# A Two-Helix Face Against a Tail E Family Protein, Round by Round

The target was a Tail E family protein from Zymomonas mobilis, possibly shown as a single domain. The binder was an 88-residue minibinder, changed by one or two replacements per round, each made on the best design so far, called the current lead. The structures and the rankings here were all computed; no binding was measured.

Target sequence: MENENTIAPDQSQNATVNAVTPAADVVASPVIDASANNTIKLGYALMRGEQEIKNIELRKPVTGDLRGLSVTQLLNTDVDQMCKFLPRITTPALMPSEIEKLPVGDFLSLAMKSLGFFTESQSQTA

Starting binder sequence: SLDRLLIPMFENVFEIVDKALDKDPDELTKENLETIRENLEQFIDMLDEMAEEYKKDEDDDEEMLEAIIEAKKRRDKIKKRVDKILSQ

Predicted structure:
Amino acid sequence: MENENTIAPDQSQNATVNAVTPAADVVASPVIDASANNTIKLGYALMRGEQEIKNIELRKPVTGDLRGLSVTQLLNTDVDQMCKFLPRITTPALMPSEIEKLPVGDFLSLAMKSLGFFTESQSQTA
Amino acid sequence: SLDRLLIPMFENVFEIVDKALDKDPDELTKENLETIRENLEQFIDMLDEMAEEYKKDEDDDEEMLEAIIEAKKRRDKIKKRVDKILSQ
Repeated sequence: MENENTIAPDQSQNATVNAVTPAADVVASPVIDASANNTIKLGYALMRGEQEIKNIELRKPVTGDLRGLSVTQLLNTDVDQMCKFLPRITTPALMPSEIEKLPVGDFLSLAMKSLGFFTESQSQTA
Repeated sequence: SLDRLLIPMFENVFEIVDKALDKDPDELTKENLETIRENLEQFIDMLDEMAEEYKKDEDDDEEMLEAIIEAKKRRDKIKKRVDKILSQ
């Protein structure tokens, strides 16, 4: 379960699959749709210099997003695991340092929304 | 199965929300509470689905069914707390 995190999920894996295609075309950050079901409105805006970020879009994770994480600890809302997980599925991508400084309510909003994706697999087939 | 991981997840999430409401309710903004409420509605749908699945199981999974029932009670209690605050 714990592949060594020395290399893989973060930087080198997609070099051979999708990432070698024109990066300019696929790297563009999607426009944040504030009305989307998977969008969280923060109670307190996150500031990056003068830029105010109040809406965070979350996407449904795929198995690769869980690489190097303890699923059990993530489901227990472990802060260290969330600091590794949320950057992978948020737009704009949150930094771990930002997540550690979130007001408790904003952290809970993001954590609960992200964990809600695990409950969307309602018809779990064995 | 994923179901056995979800019950501890629900219990942990409910505990964190209860503690936040007990200690510093002002740290939970209206936006935060609305998101929590939405997720609680999603959680009851999943808990209901799990309960139906385990009722059909012939393996006498009474422990799991009891845990689901308790999680539903905790979810309902927290939802009442959240709804009360949002109605003010």

In the starting model, the binder laid its first two helices, and the loop between them, against the target. On helix 1, L5 and M9 packed against the target's L75, and M9 also reached L115. F10 met T119, V13 met M112, and I16 sat against T77 and L108. N12 added hydrogen bonds to the backbone of N76 and to T77.

The loop's T29 rested on the target's G43 and Y44. On helix 2, E31 lay against K41, while N32 hydrogen-bonded to the backbone of G105 and to D106 and S109. T35 packed on S109, and I36 on M112. E38 formed a salt bridge with K113, N39 and Q42 bonded to the backbones of M112 and G116, and Q42 also bonded to T119. F43 packed on M112 and T119, and M46 on T119 and Q122.

## Round 1: N32D

This replacement fell early in helix 2, where N32 packed on the target's G105 and hydrogen-bonded to its backbone, to D106 and to S109. Aspartate is close to asparagine in size but carries a negative charge.

D32 was expected to make a far weaker binder, so the starting design remained the current lead. The model found no reliable placement for the variant, leaving no new contacts to read. A likely reason is repulsion between D32 and the target's D106, both negatively charged.

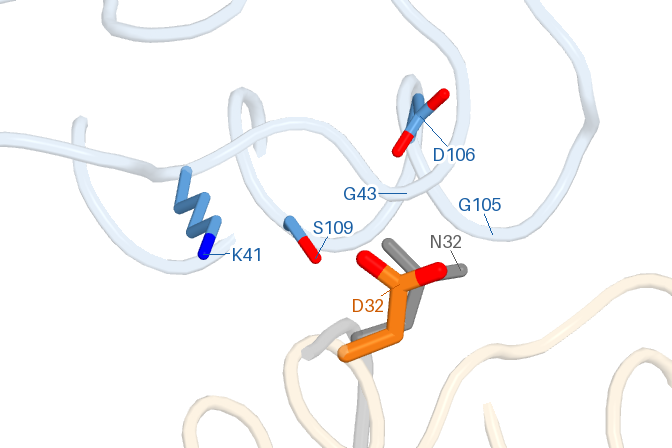
The N32D replacement, laid onto the earlier design's pose, with the old side chain in gray, the new one in orange and the target's K41, G43, G105, D106 and S109 in blue. Here and below, any dashes link polar atoms that lie close in one sampled model; only those that persist from model to model count as bonds in the text.

## Round 2: L6I + M9K

Both replacements were on helix 1. L6 only grazed the target's F118 and T119, while M9 packed on L75 and L115.

Predicted affinity fell, and the current lead stayed in place. I6 now packed on T119, but K9 kept only L75. Elsewhere, E38 lost its salt bridge with K113, and N39 its hydrogen bond to the backbone of M112. Lysine's charge probably suited the nonpolar L75 and L115 less well than methionine did, though the pair was not separated.

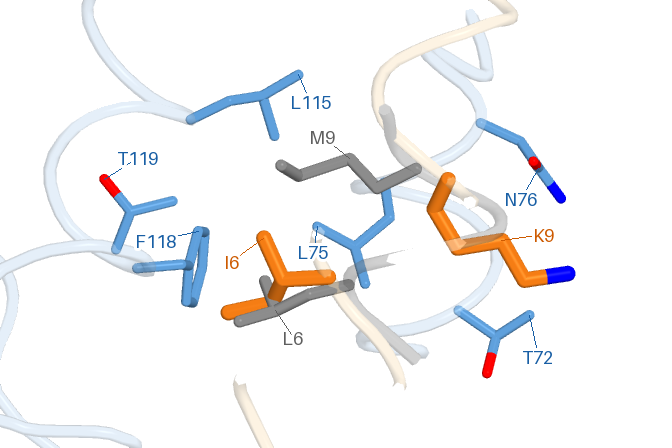
The L6I and M9K replacements, with the target's T72, L75, N76, L115, F118 and T119.

## Round 3: F10Y

F10, on helix 1, packed on the target's T119. Tyrosine keeps the aromatic ring and adds a polar hydroxyl group.

This single replacement was expected to give a much weaker binder, and the lead did not change. Y10 made only slight contact with T119. N32 lost its bonds to the G105 backbone and S109, and the salt bridge from E38 to K113 disappeared. The added hydroxyl may have been hard to accommodate in a spot that had held a plain ring.

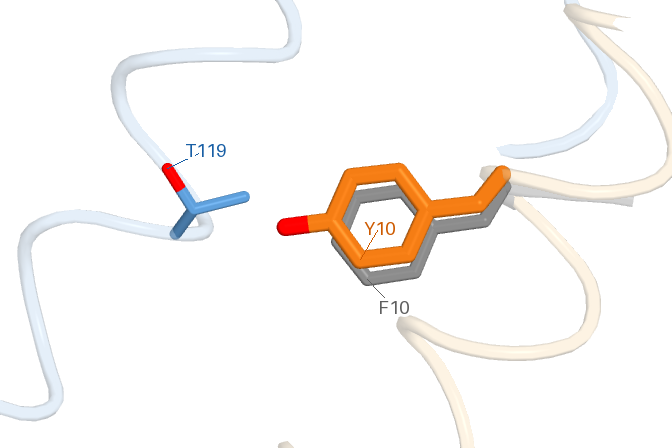
The F10Y replacement, with the target's T119.

## Round 4: F10M + L28T

F10 was replaced again, this time by methionine, which is nonpolar but has no ring. The second replacement was in the loop between the helices, where L28 lightly touched the target's G105 and L108.

Predicted affinity dropped sharply, and the current lead was kept. Neither new residue had a dependable modelled position. Losing the aromatic ring may have hurt, as may trading a nonpolar loop residue for a smaller, polar one; the round could not tell these apart.

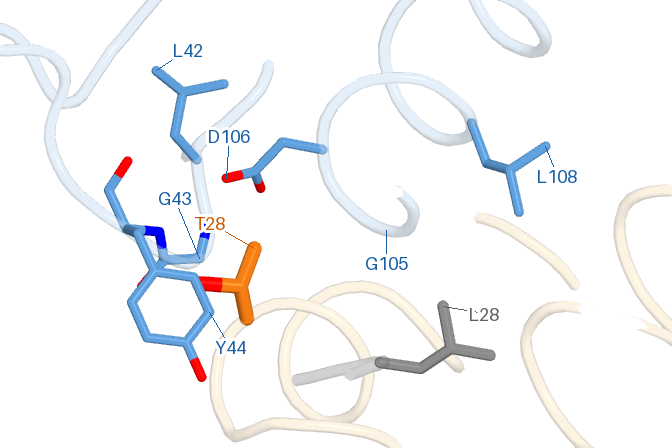
The L28T replacement, laid onto the earlier design's pose, with the target's L42, G43, Y44, G105, D106 and L108.

## Round 5: L2F

L2 sat in the loop before helix 1 and made only faint contact with the target's F118 and Q124. Phenylalanine offered a larger, aromatic side chain.

Predicted affinity was essentially unchanged, so the lead stayed as it was. F2 did pack on L75 and F118, but N12 no longer packed on N76. The new contacts at the edge may simply have been offset by that loss.

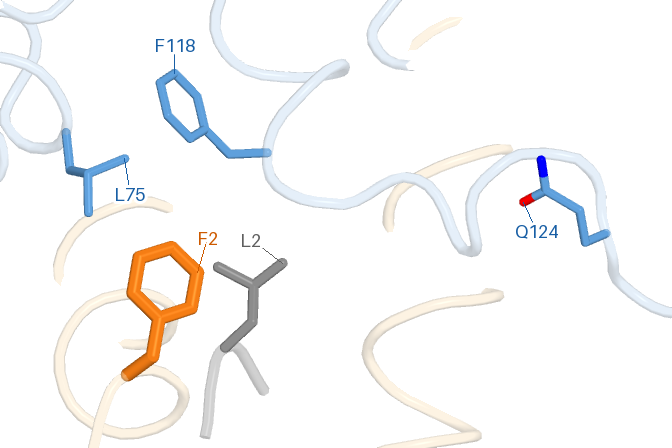
The L2F replacement, with the target's L75, F118 and Q124.

## Round 6: F10Y + E31D

Tyrosine returned at position 10, in place of the F10 that packed on T119. It came with a shorter acid at position 31 on helix 2, where E31 lay against the target's K41.

The pair was expected to bind far more weakly, and the current lead stood. Y10 only brushed G116 and T119, whereas D31 still packed on K41. N39 and Q42 lost their hydrogen bonds to the backbones of M112 and G116. The tyrosine result matched that of F10Y alone, so this round said little about E31D.

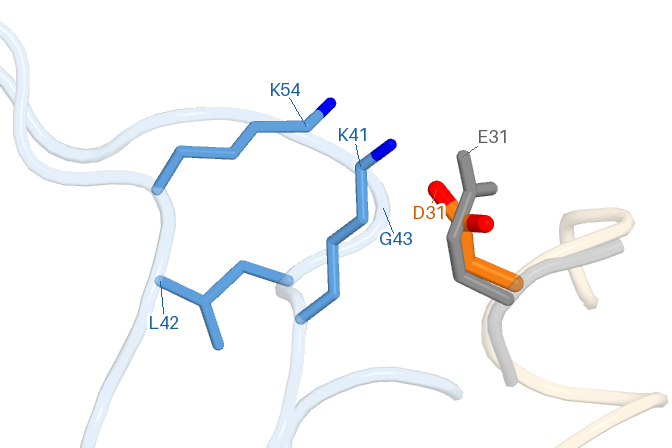
The E31D replacement, with the target's K41, L42, G43 and K54.

## Round 7: M9W + E38Q

M9 packed on the target's L75 and L115 from helix 1. E38, on helix 2, held a salt bridge with K113. The replacements brought in a bulky aromatic residue and an uncharged one.

Predicted affinity fell steeply, and the lead was retained. W9 gained many contacts, packing on L75, N76, A111, M112 and L115 and bonding to T77 and the backbone of L75. Yet N12 lost its hold on N76, and Q38 barely met K113. Tryptophan's bulk may have displaced N12, but the lost charge at position 38 was an equally open explanation.

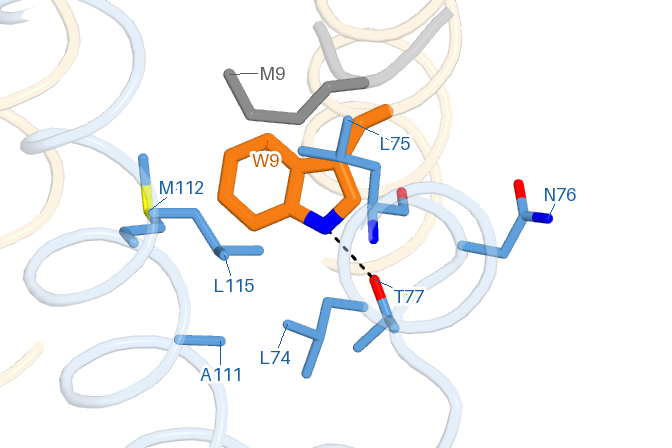
The M9W replacement, with the target's L74, L75, N76, T77, A111, M112 and L115.

## Round 8: L2V + E38K

L2, in the loop before helix 1, made slight contact with the target's F118 and Q124. E38 formed the salt bridge with K113, and lysine would reverse its charge.

The result was expected to be a far weaker binder, leaving the current lead untouched. V2 packed on Q122, but K38 had no lasting contact with the target, and N39 lost its bond to the M112 backbone. Repulsion between K38 and the target's K113, both positively charged, was a plausible cause, though L2V was not tested by itself.

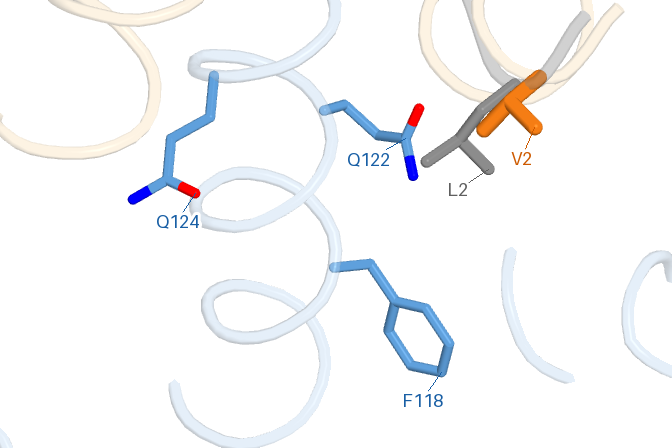
The L2V replacement, with the target's F118, Q122 and Q124.

## Round 9: L2Q + L6F

Here the light contacts at the start of the binder were changed together: L2, near the target's F118 and Q124, and L6, near F118 and T119.

Predicted affinity declined, and the lead was not replaced. F6 packed on F118, but Q2 kept no stable contact, and N39 lost its hydrogen bond to the M112 backbone. The added aromatic contact did not make up for the rest, and the contacts did not show which replacement was responsible.

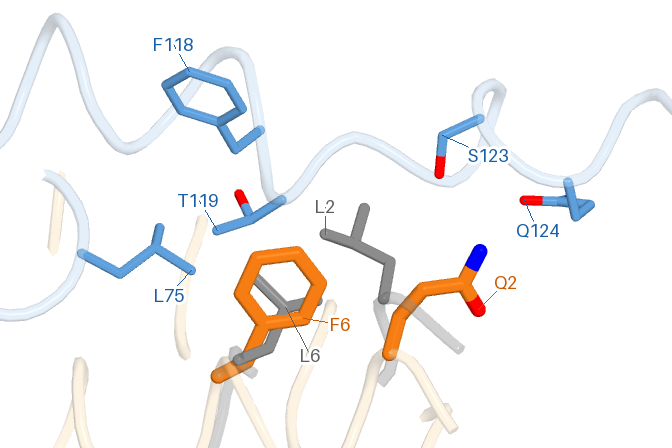
The L2Q and L6F replacements, with the target's L75, F118, T119, S123 and Q124.

## Round 10: V13Q + A20Y

V13, on helix 1, packed on the target's M112. Further along that helix, the small A20 just reached L108. Glutamine made the first site polar, and tyrosine made the second much larger.

The double variant was expected to be a much weaker binder, so the current lead remained. The whole binder shifted: Q13 bonded to T77 and packed on L108, and Y20 packed on V104. F10 lost T119, T29 lost G43, and E31 lost K41. The large Y20 may have forced the shift, but Q13 could also have contributed.

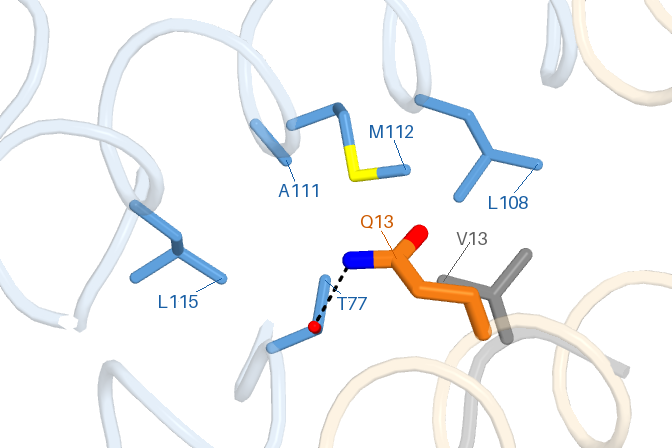
The V13Q replacement, with the old binder laid onto the new pose and the target's T77, L108, A111, M112 and L115.

## Round 11: E31P

E31 packed on the target's K41 near the start of helix 2. Proline removed the negative charge and put a rigid residue into the helix.

Predicted affinity fell, and the lead carried on unchanged. P31 still packed on K41, but Q42 no longer packed on G116, nor F43 on M112. As the local contact survived, the loss of a charge opposite the positive K41 was one possible reason; proline's poor fit within helices was another.

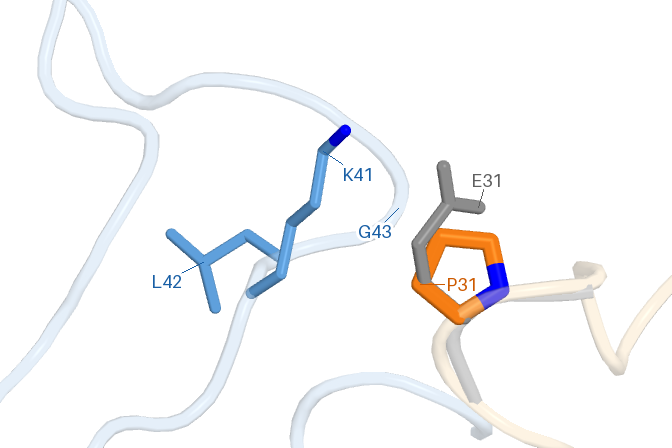
The E31P replacement, with the target's K41, L42 and G43.

## Round 12: N32H + N39D

N32 packed on G105 and bonded to its backbone, D106 and S109. One face further along helix 2, N39 packed on M112 and bonded to that residue's backbone.

With both replaced, the design was expected to bind far less strongly, and the current lead was kept. Neither H32 nor D39 was placed with confidence. Histidine is larger than asparagine and may not have fitted among N32's partners, but the charge brought by D39 could have mattered as well.

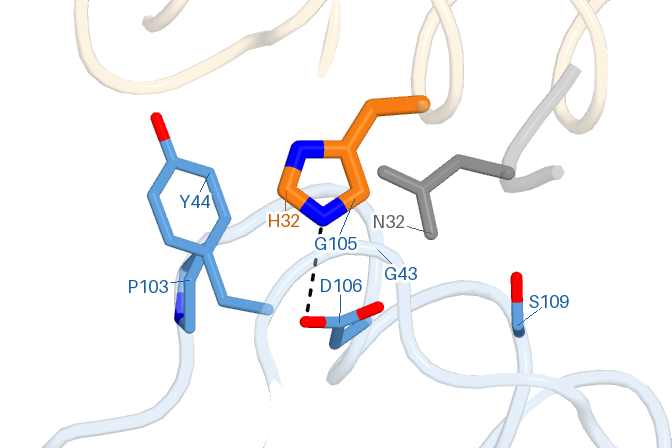
The N32H replacement, with the target's G43, Y44, P103, G105, D106 and S109.

## Round 13: N32G + Q42E

Glycine took the place of N32, with its contacts to G105, D106 and S109. Glutamate took the place of Q42, which packed on G116 and bonded to its backbone and to T119.

Predicted affinity again fell sharply, and the lead held. No trustworthy arrangement emerged for either residue. Glycine has no side chain to make N32's hydrogen bonds, which offers a simple explanation, though Q42E may have added to the loss.

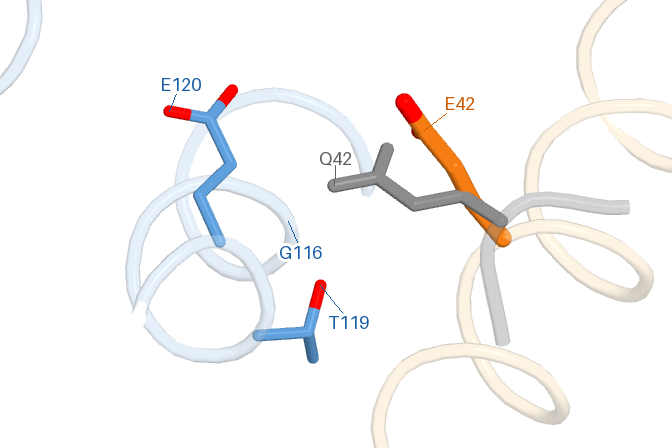
The Q42E replacement, laid onto the earlier design's pose, with the target's G116, T119 and E120.

## Round 14: I36V

I36 packed on the target's M112 from helix 2. Valine is also nonpolar and only slightly smaller.

The variant was expected to bind about as well as the lead, which therefore stayed the same. V36 kept the packing on M112, and no other listed contact changed. Preserving the nonpolar character probably mattered more here than the small loss of size.

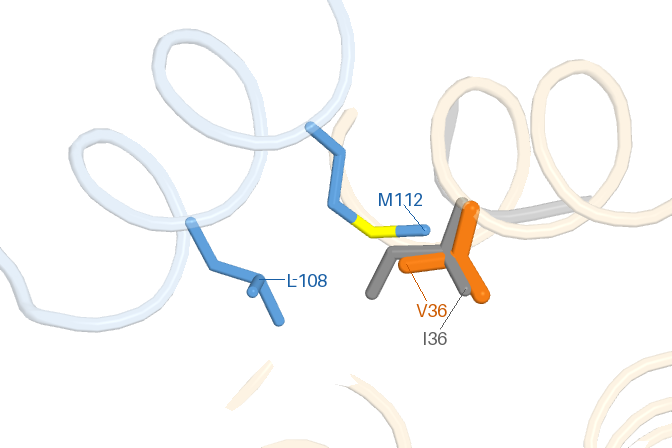
The I36V replacement, with the target's L108 and M112.

## Round 15: M46Q

M46, on helix 2, packed on the target's T119 and Q122. Glutamine is similar in length but polar.

This was expected to be a stronger binder, and M46Q became part of the current lead. Q46 still packed on T119 but gave up Q122, and the salt bridge between E38 and K113 was lost. The contacts therefore did not account for the gain; a polar side chain may simply have suited the polar T119.

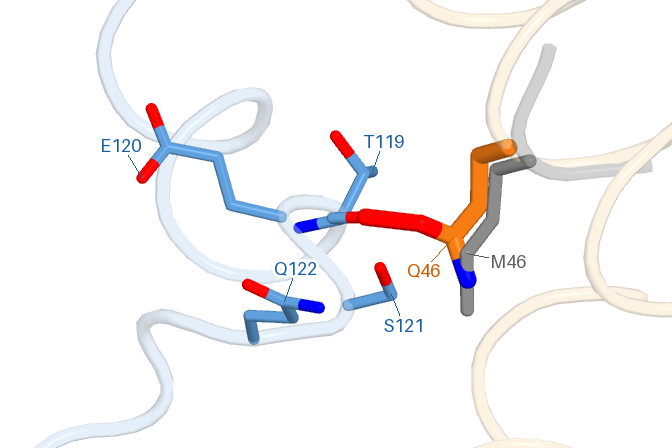
The M46Q replacement, with the target's T119, E120, S121 and Q122.

## Round 16: N39I + E49R

Built on the M46Q lead, this round changed two more helix 2 positions. N39 packed on the target's M112 and bonded to its backbone, while E49 hydrogen-bonded to S121.

Predicted affinity rose again, and both replacements were carried forward. I39 packed on M112 and K113, and R49 lightly touched T119 and E120. The salt bridge from E38 to K113 returned, while F43 lost M112. Nonpolar isoleucine probably suited M112, but the gain could not be divided between the two.

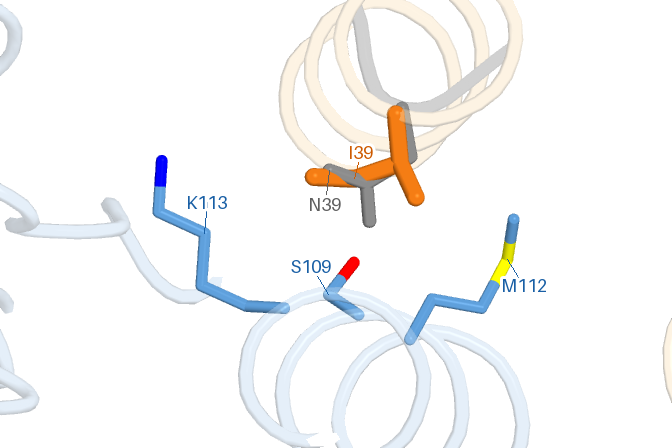
The N39I replacement, with the target's S109, M112 and K113.

## Round 17: L6D

In the current lead, now carrying M46Q, N39I and E49R, L6 on helix 1 made faint contact with the target's F118. Aspartate was smaller and negatively charged.

The variant was expected to be a far weaker binder, and the lead did not move. D6 had no stable contact with the target. V17 gained packing on M112, but M9 lost L115 and N12 lost its hold on N76. A charge was probably a poor substitute for a nonpolar side chain near F118.

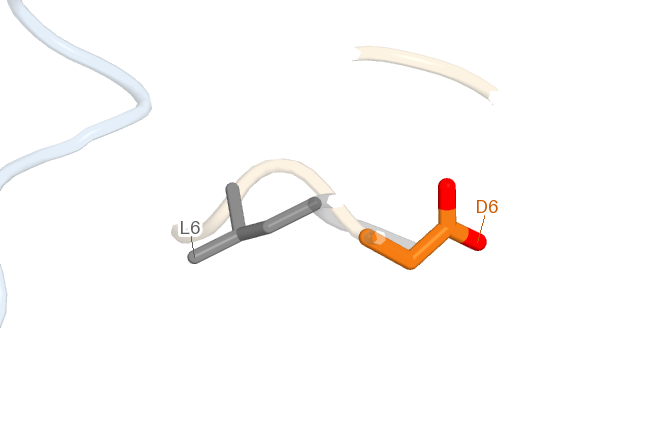
The L6D replacement, with the old binder laid onto the new pose and no target residue close enough to be drawn.

## Round 18: T29S

T29, in the loop between the helices, packed on the target's G43 and Y44. Serine keeps the hydroxyl group but is smaller.

Predicted affinity stayed about level, and the current lead was retained. S29 barely reached G43 and no longer packed on Y44. The smaller side chain plausibly explained the thinner contact, which appeared to cost little.

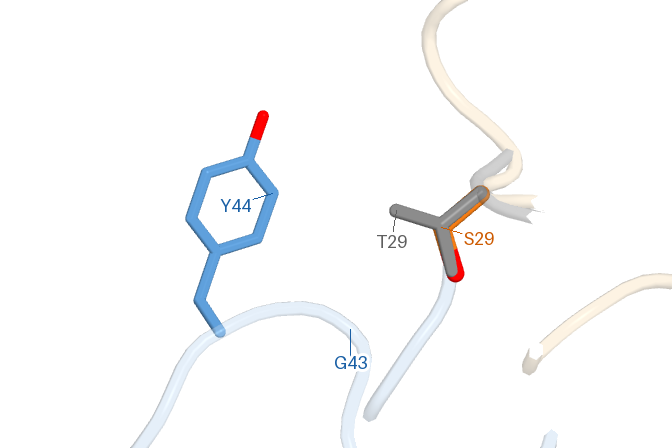
The T29S replacement, with the target's G43 and Y44.

## Round 19: E27Q

E27, in the same loop, lightly touched the target's G105. Glutamine is similar in size but uncharged.

There was no clear change in predicted affinity, so the lead stayed as it was. Q27 made equally light contact with V104 and G105. The negative charge seemed to matter little at this loose point of contact.

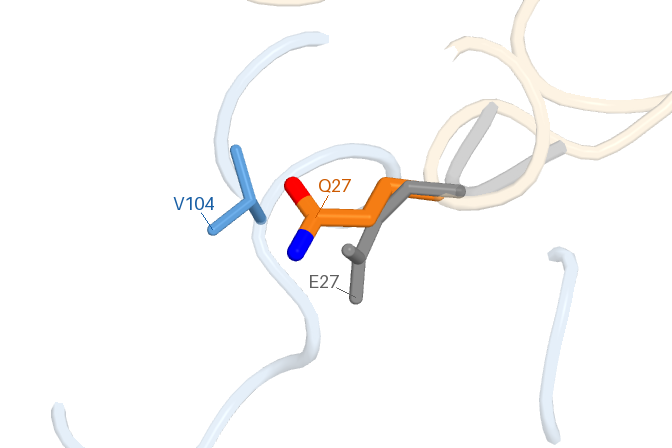
The E27Q replacement, with the target's V104.

## The final design

The overall best design was the starting binder with M46Q, N39I and E49R. It was expected to be a stronger binder than the start, and its interface was modelled with confidence.

Final binder sequence: SLDRLLIPMFENVFEIVDKALDKDPDELTKENLETIREILEQFIDQLDRMAEEYKKDEDDDEEMLEAIIEAKKRRDKIKKRVDKILSQ

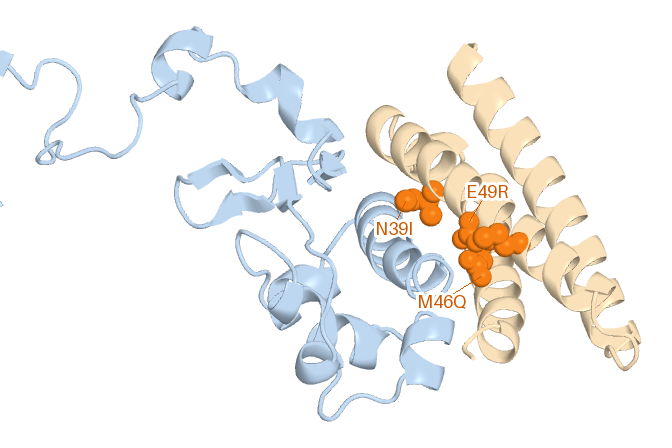
The whole final complex, with the target in pale blue, the binder in pale orange and the side chains that differ from the start as orange spheres.

## What this target wanted from a binder

On helix 1, the predictions favored phenylalanine at position 10, against the target's T119. Tyrosine failed alone and in a pair, and methionine failed alongside L28T. Position 9 favored methionine against L75 and L115; lysine and tryptophan both did worse, though always with a partner change. At position 6, a nonpolar side chain looked safer than a charge: L6D alone caused a large predicted loss, while isoleucine and phenylalanine appeared only in weaker pairs. Position 2 tolerated phenylalanine.

On helix 2, asparagine at position 32 appeared central to the contacts with G105, D106 and S109. Aspartate failed by itself, and histidine and glycine failed in pairs. Position 36 needed a nonpolar residue against M112, and either isoleucine or valine served. An acid at position 31 suited K41 better than proline did.

Glutamate at position 38 was the favored partner for K113, since glutamine and lysine appeared only in much weaker pairs. Even so, the gain from M46Q came while that salt bridge was absent, so the bridge was not a reliable guide by itself. Position 46 favored glutamine near T119. Isoleucine at 39 and arginine at 49 were favored together, with their separate effects unknown.

The loop positions 27 and 29 accepted modest changes. The clearest things to avoid were a negative charge near D106, a hydroxyl on the ring facing T119, and a charge at position 6. Extra contacts were not enough to predict improvement: W9 gained many in a design expected to bind far more weakly.